Interviewer: This site asks a binder to cover greasy side chains while satisfying the acids and bases interspersed among them, along a helix and its neighbouring strand and loops. The target is a type II toxin-antitoxin system HicA family toxin from a Bacillota bacterium, and the binder is an antibody Fv, numbered sequentially along each chain.

The target sequence is: MGEANRRDVESALHKKGFRRSNGSHRKFVFYTRGGKKTSVWTEISHGSSHRDLSEFILHKMADQCRLSYAQFRRLIECPMSREEYEGLLVQNGDVRE

The starting design is: VH: EVQLVESGGGLVQPGGSLRLSCVASGFTLRNYWMNWVRQAPGKGLEWLSYISSRRGSTYYADSVKGRFTISRDNAKNSMYLQMNSLRAEDTAVYYCVRELNRFGQPTPTNDGESWGQGTLVTVSS VL: DIVMTQSPLSLPVTPGEPASISCRSSQSVYGFGKNLLDWYLQKPGQSPQLLIYLASKRASGVPDRFSGSGSGTDFTLKISRVEAEDVGVYYCMQLASEVTFGQGTRLEIK

Computed backbone of the complex, before any changes:
Amino acid sequence: MGEANRRDVESALHKKGFRRSNGSHRKFVFYTRGGKKTSVWTEISHGSSHRDLSEFILHKMADQCRLSYAQFRRLIECPMSREEYEGLLVQNGDVRE
Amino acid sequence: EVQLVESGGGLVQPGGSLRLSCVASGFTLRNYWMNWVRQAPGKGLEWLSYISSRRGSTYYADSVKGRFTISRDNAKNSMYLQMNSLRAEDTAVYYCVRELNRFGQPTPTNDGESWGQGTLVTVSS
Amino acid sequence: DIVMTQSPLSLPVTPGEPASISCRSSQSVYGFGKNLLDWYLQKPGQSPQLLIYLASKRASGVPDRFSGSGSGTDFTLKISRVEAEDVGVYYCMQLASEVTFGQGTRLEIK
């Protein structure tokens, strides 16, 4: 099953350090544990008749979050912690400390 | 100049296997979403698979899932499509495609979407 | 899968005249705040080339005579003045879900 519930994904993003951007519809921006706004963001797509995000959309969200699809599933489904995620971003040069 | 060159097409019997190659020049392939698309003779376009930038996540159309495998070799700046259990309906020209950045993905600035010239695969007894 | 239906399937046009091609999707192709609908041209003997992306944006190098419009499920490609080099098959494509193409519209020029 490659789909995910939109509200669950939004909740997971909030728990992992993403904050909804003011003035930007459905854009979530990652903040470091120190409170620094980063250039890492993702946008949650509007589904018209479905409450679920398709696997295709989840792959695009993963790319925006600088993750493989498998890593992104780990992030939103909880095995990957916020600390682990931030560590990956720093290690890969996507975020500066 | 951006170029994509497919190779590896040919005649193969049903149930056989074939590996297609796509060699990129003028850009670093791993930084882009790459796709395979095919076109049966006299027919329209059918998307088959992609591999995502950098991390290499893959996704497949139902028509080829389980039979085809997309991969890339960053050292050779190349992408591949391994095709197993080939069927007559797999007869087509196969294109590799560098995807235009439409989603604000963290990829280099696009100069546009690029398609290779295609390589013909014929599955016939 | 989202089904893309084009109309007409064949479109003969005299050079200098306008042309219009319709594309309708079985579901909304809206996503990421955008209409995820592209137009391609495949000229005889050539690979497809991107003309219009995100419903209305011209790809690099595409002349001003090509324009796209529409939203949701109904989209239109217009050519204000058809030229001889515009001959080929036009496809719409959606990427709001697993990528699918329309069946194509063959533009023939006299």

What are the comparisons based on?

Designer: Every structure and every verdict on binding here comes from computation, not measurement. Each mutant is compared with the template, meaning the best design so far.

Interviewer: What happens with heavy-chain serine 53 to glutamine and phenylalanine 103 to serine?

Designer: Predicted binding is about unchanged. In CDR-H2, Gln53 keeps serine's hydrogen bond to target Asp63 and also rests against it. In CDR-H3, position 103 loses its contact with target Lys60 and its backbone hydrogen bond to Gln64. Heavy-chain Gln105 gains contacts with target Trp41 and Gln64, which may compensate. The template stays.

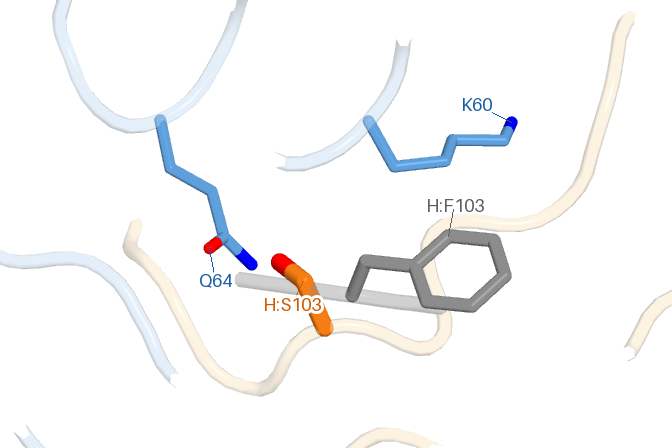
Heavy-chain phenylalanine 103 to serine near Lys60 and Gln64, with the old side chain gray, the new one orange and target residues blue. Here and below, any dashes link polar atoms that lie close in one sampled model; the description keeps to bonds found in a majority of the models.

Interviewer: And heavy-chain glycine 104 to methionine with glutamine 105 to glutamate?

Designer: This mutant is a poorer predicted binder and is dropped. Neither new CDR-H3 residue holds a contact, and heavy-chain Pro106 leaves target Asp63 and Arg66. Gln105 lies against Asp63 in the template, so an acid there may be repelled, though the methionine could also matter.

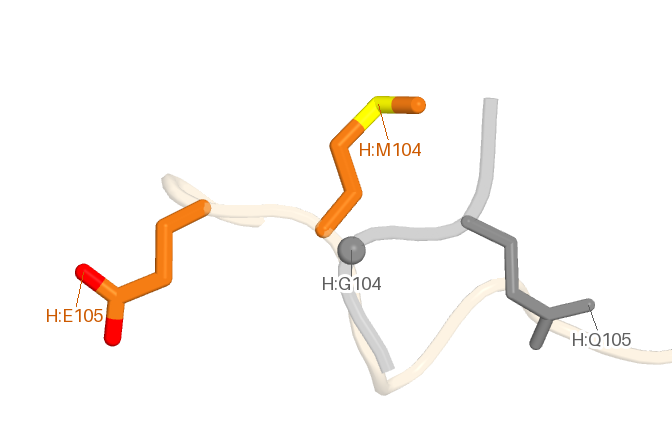
Heavy-chain glycine 104 to methionine and glutamine 105 to glutamate, with the old binder laid onto the new pose and no target residue close enough to draw.

Interviewer: What about heavy-chain tyrosine 59 to asparagine, phenylalanine 103 to glutamate and glutamine 105 to tyrosine?

Designer: They make a far poorer predicted binder, with no reliable placement on the target. The template's Tyr59, in CDR-H2, covers target Glu55, Phe56 and His59 on the helix. Asparagine probably cannot replace that broad ring, but either CDR-H3 swap may share the blame.

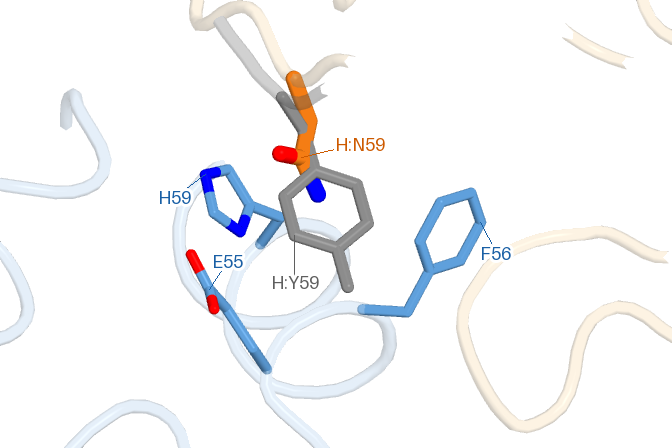
Heavy-chain tyrosine 59 to asparagine beside target Glu55, Phe56 and His59.

Interviewer: How do heavy-chain proline 106 to lysine and light-chain alanine 96 to valine fare?

Designer: The result is a poorer predicted binder. Val96, in CDR-L3, gains a backbone hydrogen bond to target Ser54, but Lys106 loses proline's contacts with target Asp63 and Arg66. The first mutant sheds those too without penalty, so the contacts don't fully explain this.

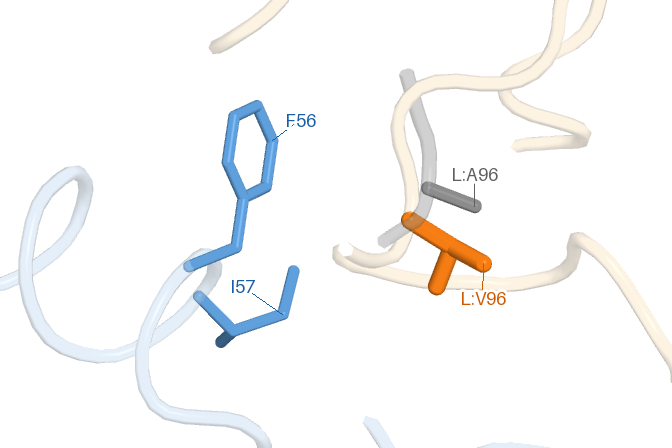
Light-chain alanine 96 to valine beside target Phe56 and Ile57.

Interviewer: Take heavy-chain arginine 55 to histidine with light-chain valine 99 to isoleucine.

Designer: That is an equally good predicted binder, near enough, and neither swap is kept. His55, in CDR-H2, still lies against target Leu67 and Ser68, but lacks arginine's salt bridge to Asp94 and hydrogen bond to the Arg66 backbone. Those links seem dispensable. Ile99, in CDR-L3, touches target Phe56 as valine does.

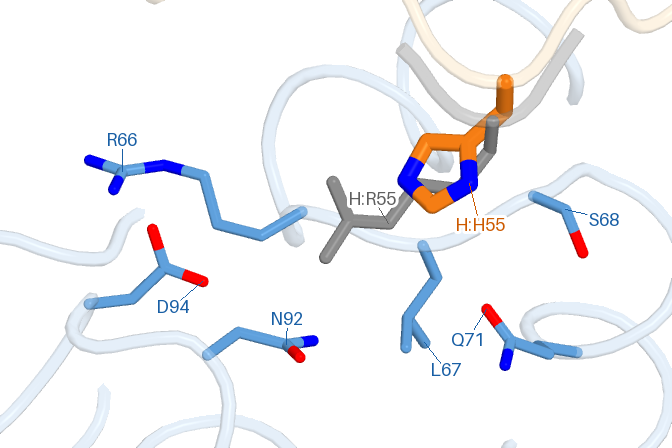
Heavy-chain arginine 55 to histidine near target Arg66, Leu67, Ser68 and Asp94.

Interviewer: What does heavy-chain tryptophan 33 to tyrosine do alone?

Designer: It gives a far poorer predicted binder, whose position on the target is uncertain. Trp33, in CDR-H1, spans target His59, Lys60 and Asp63 and hydrogen-bonds to that aspartate. Tyrosine's smaller ring presumably cannot cover the same stretch of helix.

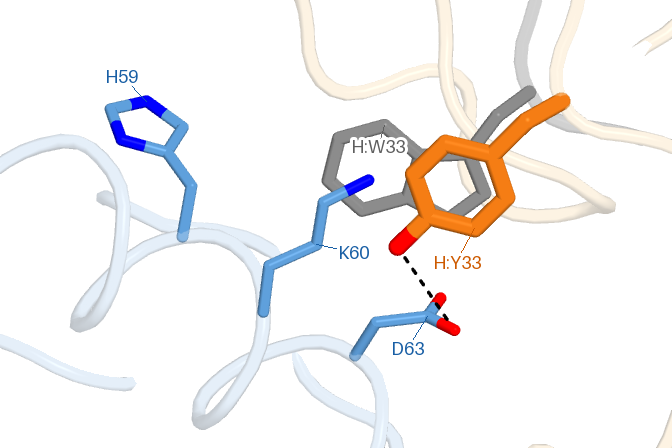
Heavy-chain tryptophan 33 to tyrosine beside target His59, Lys60 and Asp63.

Interviewer: And light-chain phenylalanine 32 to tyrosine?

Designer: This is also a far poorer predicted binder, without a dependable pose. Phe32, in CDR-L1, nestles among target Glu43, Ile57, Lys60 and Met61, between strand and helix. The added hydroxyl may lack room, or be buried without a partner.

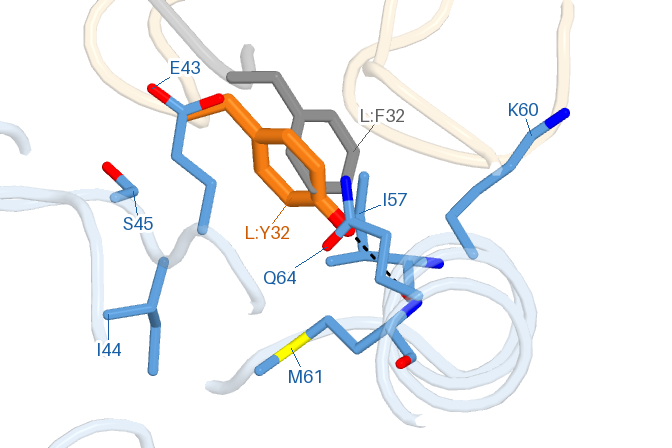
Light-chain phenylalanine 32 to tyrosine among target Glu43, Ile57, Lys60 and Met61.

Interviewer: What comes of heavy-chain serine 53 to proline?

Designer: The mutant is a better predicted binder and becomes the template. Proline presses against target Asp63 in place of serine's hydrogen bond. Heavy-chain Trp33 also loses its hydrogen bond to Asp63, while heavy-chain Arg54 gains a salt bridge to it. Proline restricts the backbone, so it may set the loop up for that charge pairing.

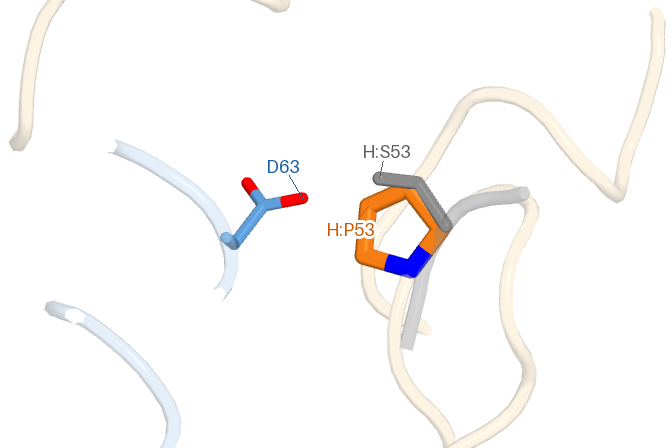
Heavy-chain serine 53 to proline beside target Asp63.

Interviewer: Now heavy-chain arginine 55 to histidine with light-chain glycine 33 to asparagine?

Designer: Together they give a better predicted binder, and both carry forward. Glycine only grazes the target, whereas Asn33, in CDR-L1, hydrogen-bonds to target Arg26 and Glu43; an amide can both accept and donate. Light-chain Ala96 adds a backbone hydrogen bond to target Ser54. His55 again gives up arginine's polar links, so asparagine is the likelier contributor, though it is never tested alone.

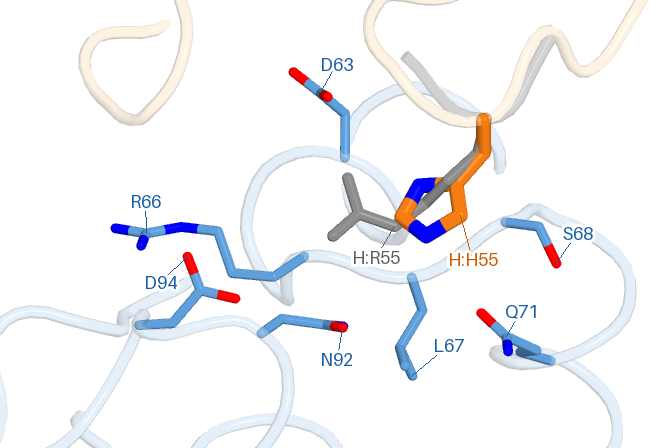
Heavy-chain arginine 55 to histidine near target Asp63, Arg66, Leu67, Ser68 and Asp94.

Interviewer: What about light-chain phenylalanine 32 to valine, leucine 36 to glycine and glutamate 98 to arginine?

Designer: That makes a far poorer predicted binder. Val32 still reaches target Ile57 and gains a backbone hydrogen bond to Ser45, but abandons Glu43, Lys60, Met61 and Gln64. Gly36 loses a faint touch on target Ile57, and position 98 still only skims Phe56. Taken with the tyrosine result, this suggests position 32 needs phenylalanine's particular fit, though the other swaps may contribute.

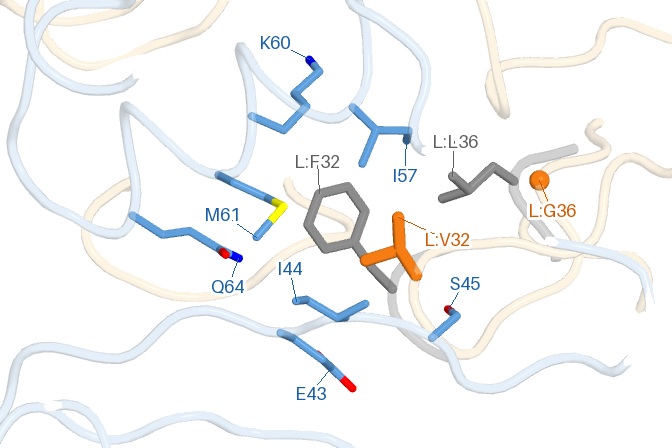
Light-chain phenylalanine 32 to valine and leucine 36 to glycine near target Glu43, Ser45, Ile57, Lys60 and Met61.

Interviewer: And heavy-chain serine 57 to arginine, with light-chain tyrosine 30 to phenylalanine and glutamate 98 to leucine?

Designer: A far poorer predicted binder results, with no trustworthy pose. In the template, Ser57 of CDR-H2 hydrogen-bonds to the backbone of target Tyr69, and light-chain Tyr30 rests on target Ser45. Arginine may be too bulky so close to the backbone, but the swaps cannot be separated.

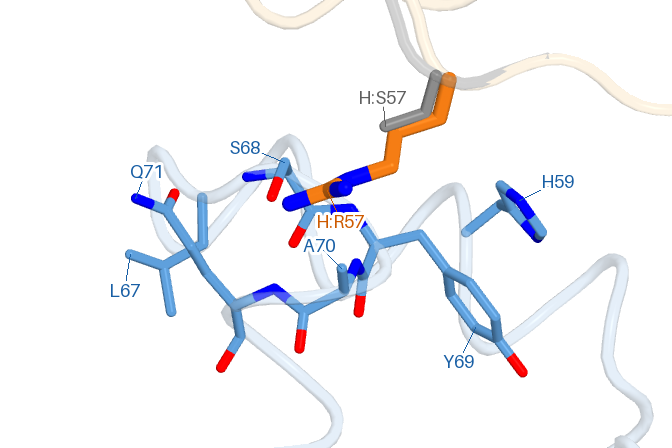
Heavy-chain serine 57 to arginine near target His59, Ser68 and Tyr69, with the mutant laid onto the earlier pose.

Interviewer: How about heavy-chain tryptophan 33 to tyrosine, with light-chain leucine 36 to tyrosine and valine 99 to isoleucine?

Designer: It is a far poorer predicted binder and cannot be placed reliably. The tryptophan swap alone does similar damage earlier, so it may be explanation enough. Trp33 has no hydrogen bond to target Asp63 in this template, which points to its shape and area as what matters.

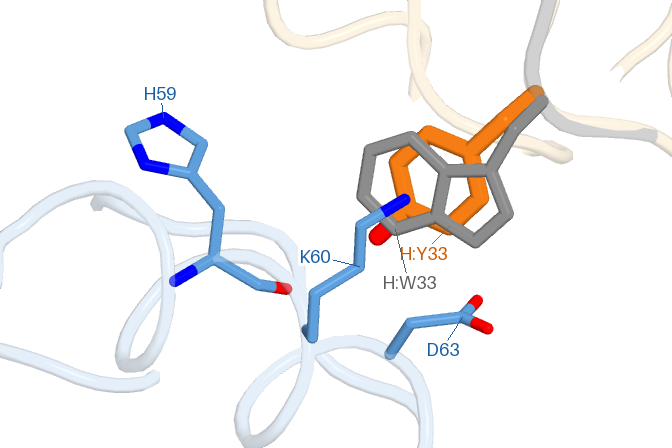
Heavy-chain tryptophan 33 to tyrosine near target His59, Lys60 and Asp63, with the mutant laid onto the earlier pose.

Interviewer: What of heavy-chain leucine 29 to isoleucine, with light-chain glycine 31 to leucine and valine 99 to isoleucine?

Designer: This one is a better predicted binder, and all three swaps enter the template. Where glycine merely brushes target Ser45, Leu31 of CDR-L1 reaches His50, Leu53 and Ile57. Covering that largely greasy patch is a plausible cause, though unisolated: Ile29 has no stable contact, and Ile99 stays on target Phe56.

The wider fit shifts too. Heavy-chain Trp47 meets target Phe56, heavy-chain Tyr50 hydrogen-bonds to its backbone, and the backbone of heavy-chain Thr58 bonds to target His59. Light-chain Phe32 and Ala96 let go of target Lys60 and Ser54, respectively.

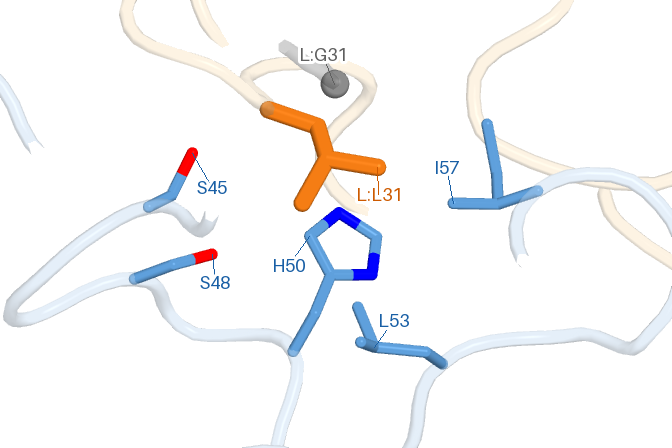
Light-chain glycine 31 to leucine beside target His50, Leu53 and Ile57.

Interviewer: Does light-chain lysine 34 to arginine change anything?

Designer: It is a comparable predicted binder, so lysine stays. Either base in this CDR-L1 position forms a salt bridge with target Glu43. Arginine also approaches the like-charged target Arg26, perhaps offsetting a new contact between light-chain Glu98 and target Phe56.

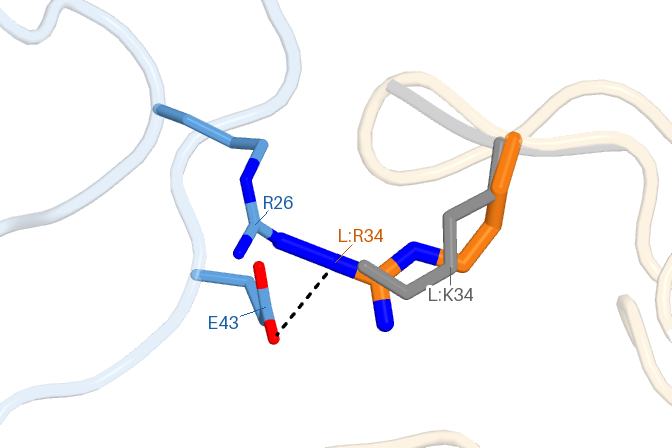
Light-chain lysine 34 to arginine near target Arg26 and Glu43.

Interviewer: And heavy-chain glycine 104 to glutamine?

Designer: Predicted binding hardly moves, and the swap is left out. Glycine skims target Trp41, and glutamine skims Asp63 instead. Heavy-chain Gln105 trades a hydrogen bond to target Arg66 for one to Trp41, and Pro106 beside it loses its contacts. This part of CDR-H3 seems able to rearrange cheaply.

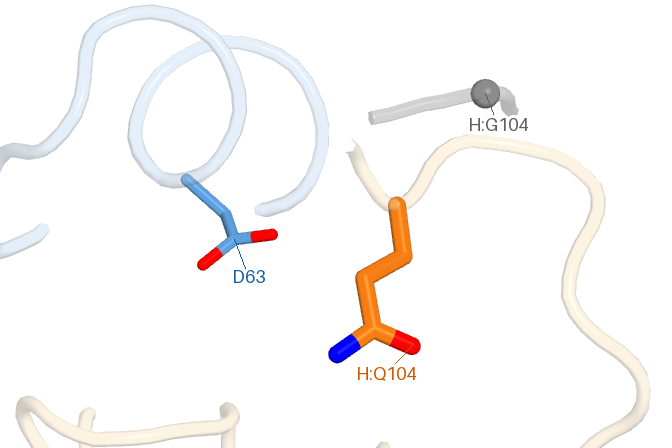
Heavy-chain glycine 104 to glutamine near target Asp63, with the old binder laid onto the new pose.

Interviewer: Suppose heavy-chain serine 57 to aspartate accompanies glycine 104 to glutamine?

Designer: The mutant is neither a better nor a poorer predicted binder. Asp57 keeps the hydrogen bond to the target Tyr69 backbone and adds contact with Ser68 and Tyr69. Gln104 holds nothing, while heavy-chain Thr58, Gln105 and Pro106 lose links to target His59, Arg66 and Asp63, respectively.

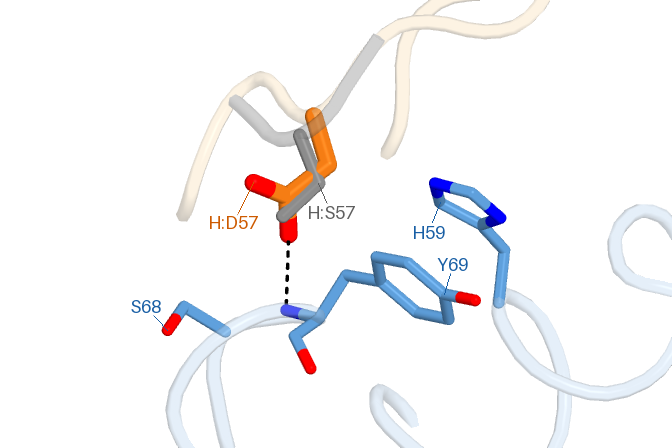
Heavy-chain serine 57 to aspartate near target His59, Ser68 and Tyr69.

Interviewer: And heavy-chain serine 57 to aspartate by itself?

Designer: Again, predicted binding is about level. Aspartate makes the same contacts and light-chain Leu31 gains target Ser45, but heavy-chain Thr58 loses its bond to target His59. Either short polar side chain appears to suit the Tyr69 backbone.

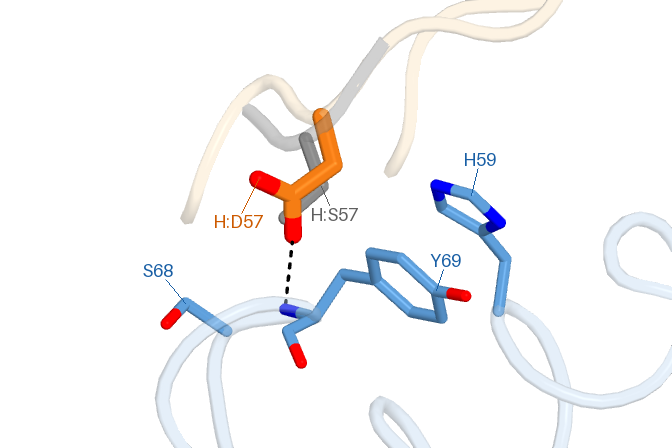
Heavy-chain serine 57 to aspartate beside target His59, Ser68 and Tyr69.

Interviewer: What about heavy-chain serine 57 to aspartate with light-chain glutamate 98 to alanine?

Designer: It is a similar predicted binder, and the template stands. Asp57 behaves as before. Glu98, in CDR-L3, only grazes target Ser54 and Phe56, and alanine still grazes Phe56, so the acid seems to contribute little.

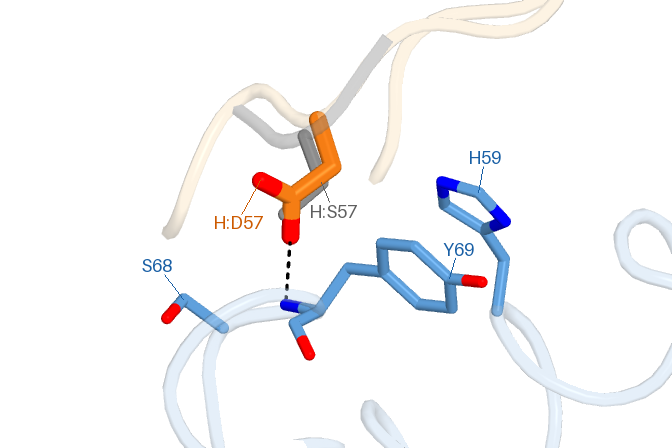
Heavy-chain serine 57 to aspartate, shown with target His59, Ser68 and Tyr69.

Interviewer: Which design is best overall?

Designer: The one carrying heavy-chain Ile29, Pro53 and His55 with light-chain Leu31, Asn33 and Ile99. It is a far better predicted binder than the start, with a confidently modelled interface, although Asn33's earlier hydrogen bonds are not among its final contacts.

Its sequence is: VH: EVQLVESGGGLVQPGGSLRLSCVASGFTIRNYWMNWVRQAPGKGLEWLSYISPRHGSTYYADSVKGRFTISRDNAKNSMYLQMNSLRAEDTAVYYCVRELNRFGQPTPTNDGESWGQGTLVTVSS VL: DIVMTQSPLSLPVTPGEPASISCRSSQSVYLFNKNLLDWYLQKPGQSPQLLIYLASKRASGVPDRFSGSGSGTDFTLKISRVEAEDVGVYYCMQLASEITFGQGTRLEIK

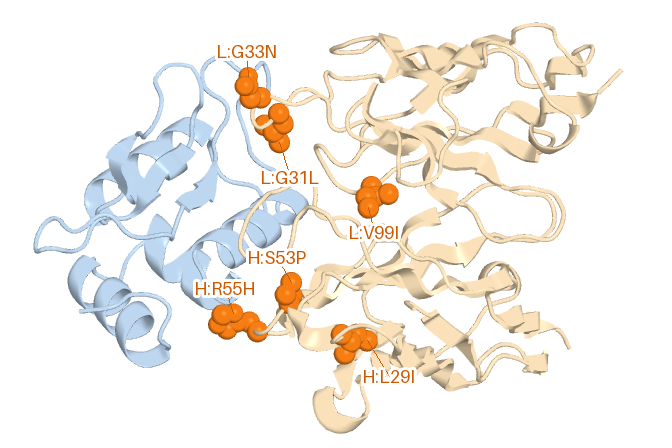
The whole final complex, with the target pale blue, the binder pale orange and side chains that differ from the start as orange spheres.

Interviewer: So what does this target want from a binder?

Designer: The predictions favor closely fitted aromatic rings along its helix: heavy-chain Trp33 over target His59, Lys60 and Asp63, and light-chain Phe32 against target Ile57 and Met61. Target Phe56 is enclosed by heavy-chain Trp47, Tyr50 and Tyr59 and light-chain Leu95 and Ile99. Leucine at light-chain 31 appears to extend that nonpolar cover to target Leu53.

Charges are paired around these contacts: heavy-chain Arg54, beside the favored Pro53, with target Asp63; heavy-chain Glu99 with target Lys60; and a base at light-chain 34 with target Glu43. Heavy-chain 57 suits a short polar side chain.

Above all, the predictions argue against tyrosine at heavy-chain 33 or light-chain 32. Less certainly, because these swaps come with others, they disfavor shrinking light-chain Phe32 or heavy-chain Tyr59, and putting arginine at heavy-chain 57 or an acid at heavy-chain 105.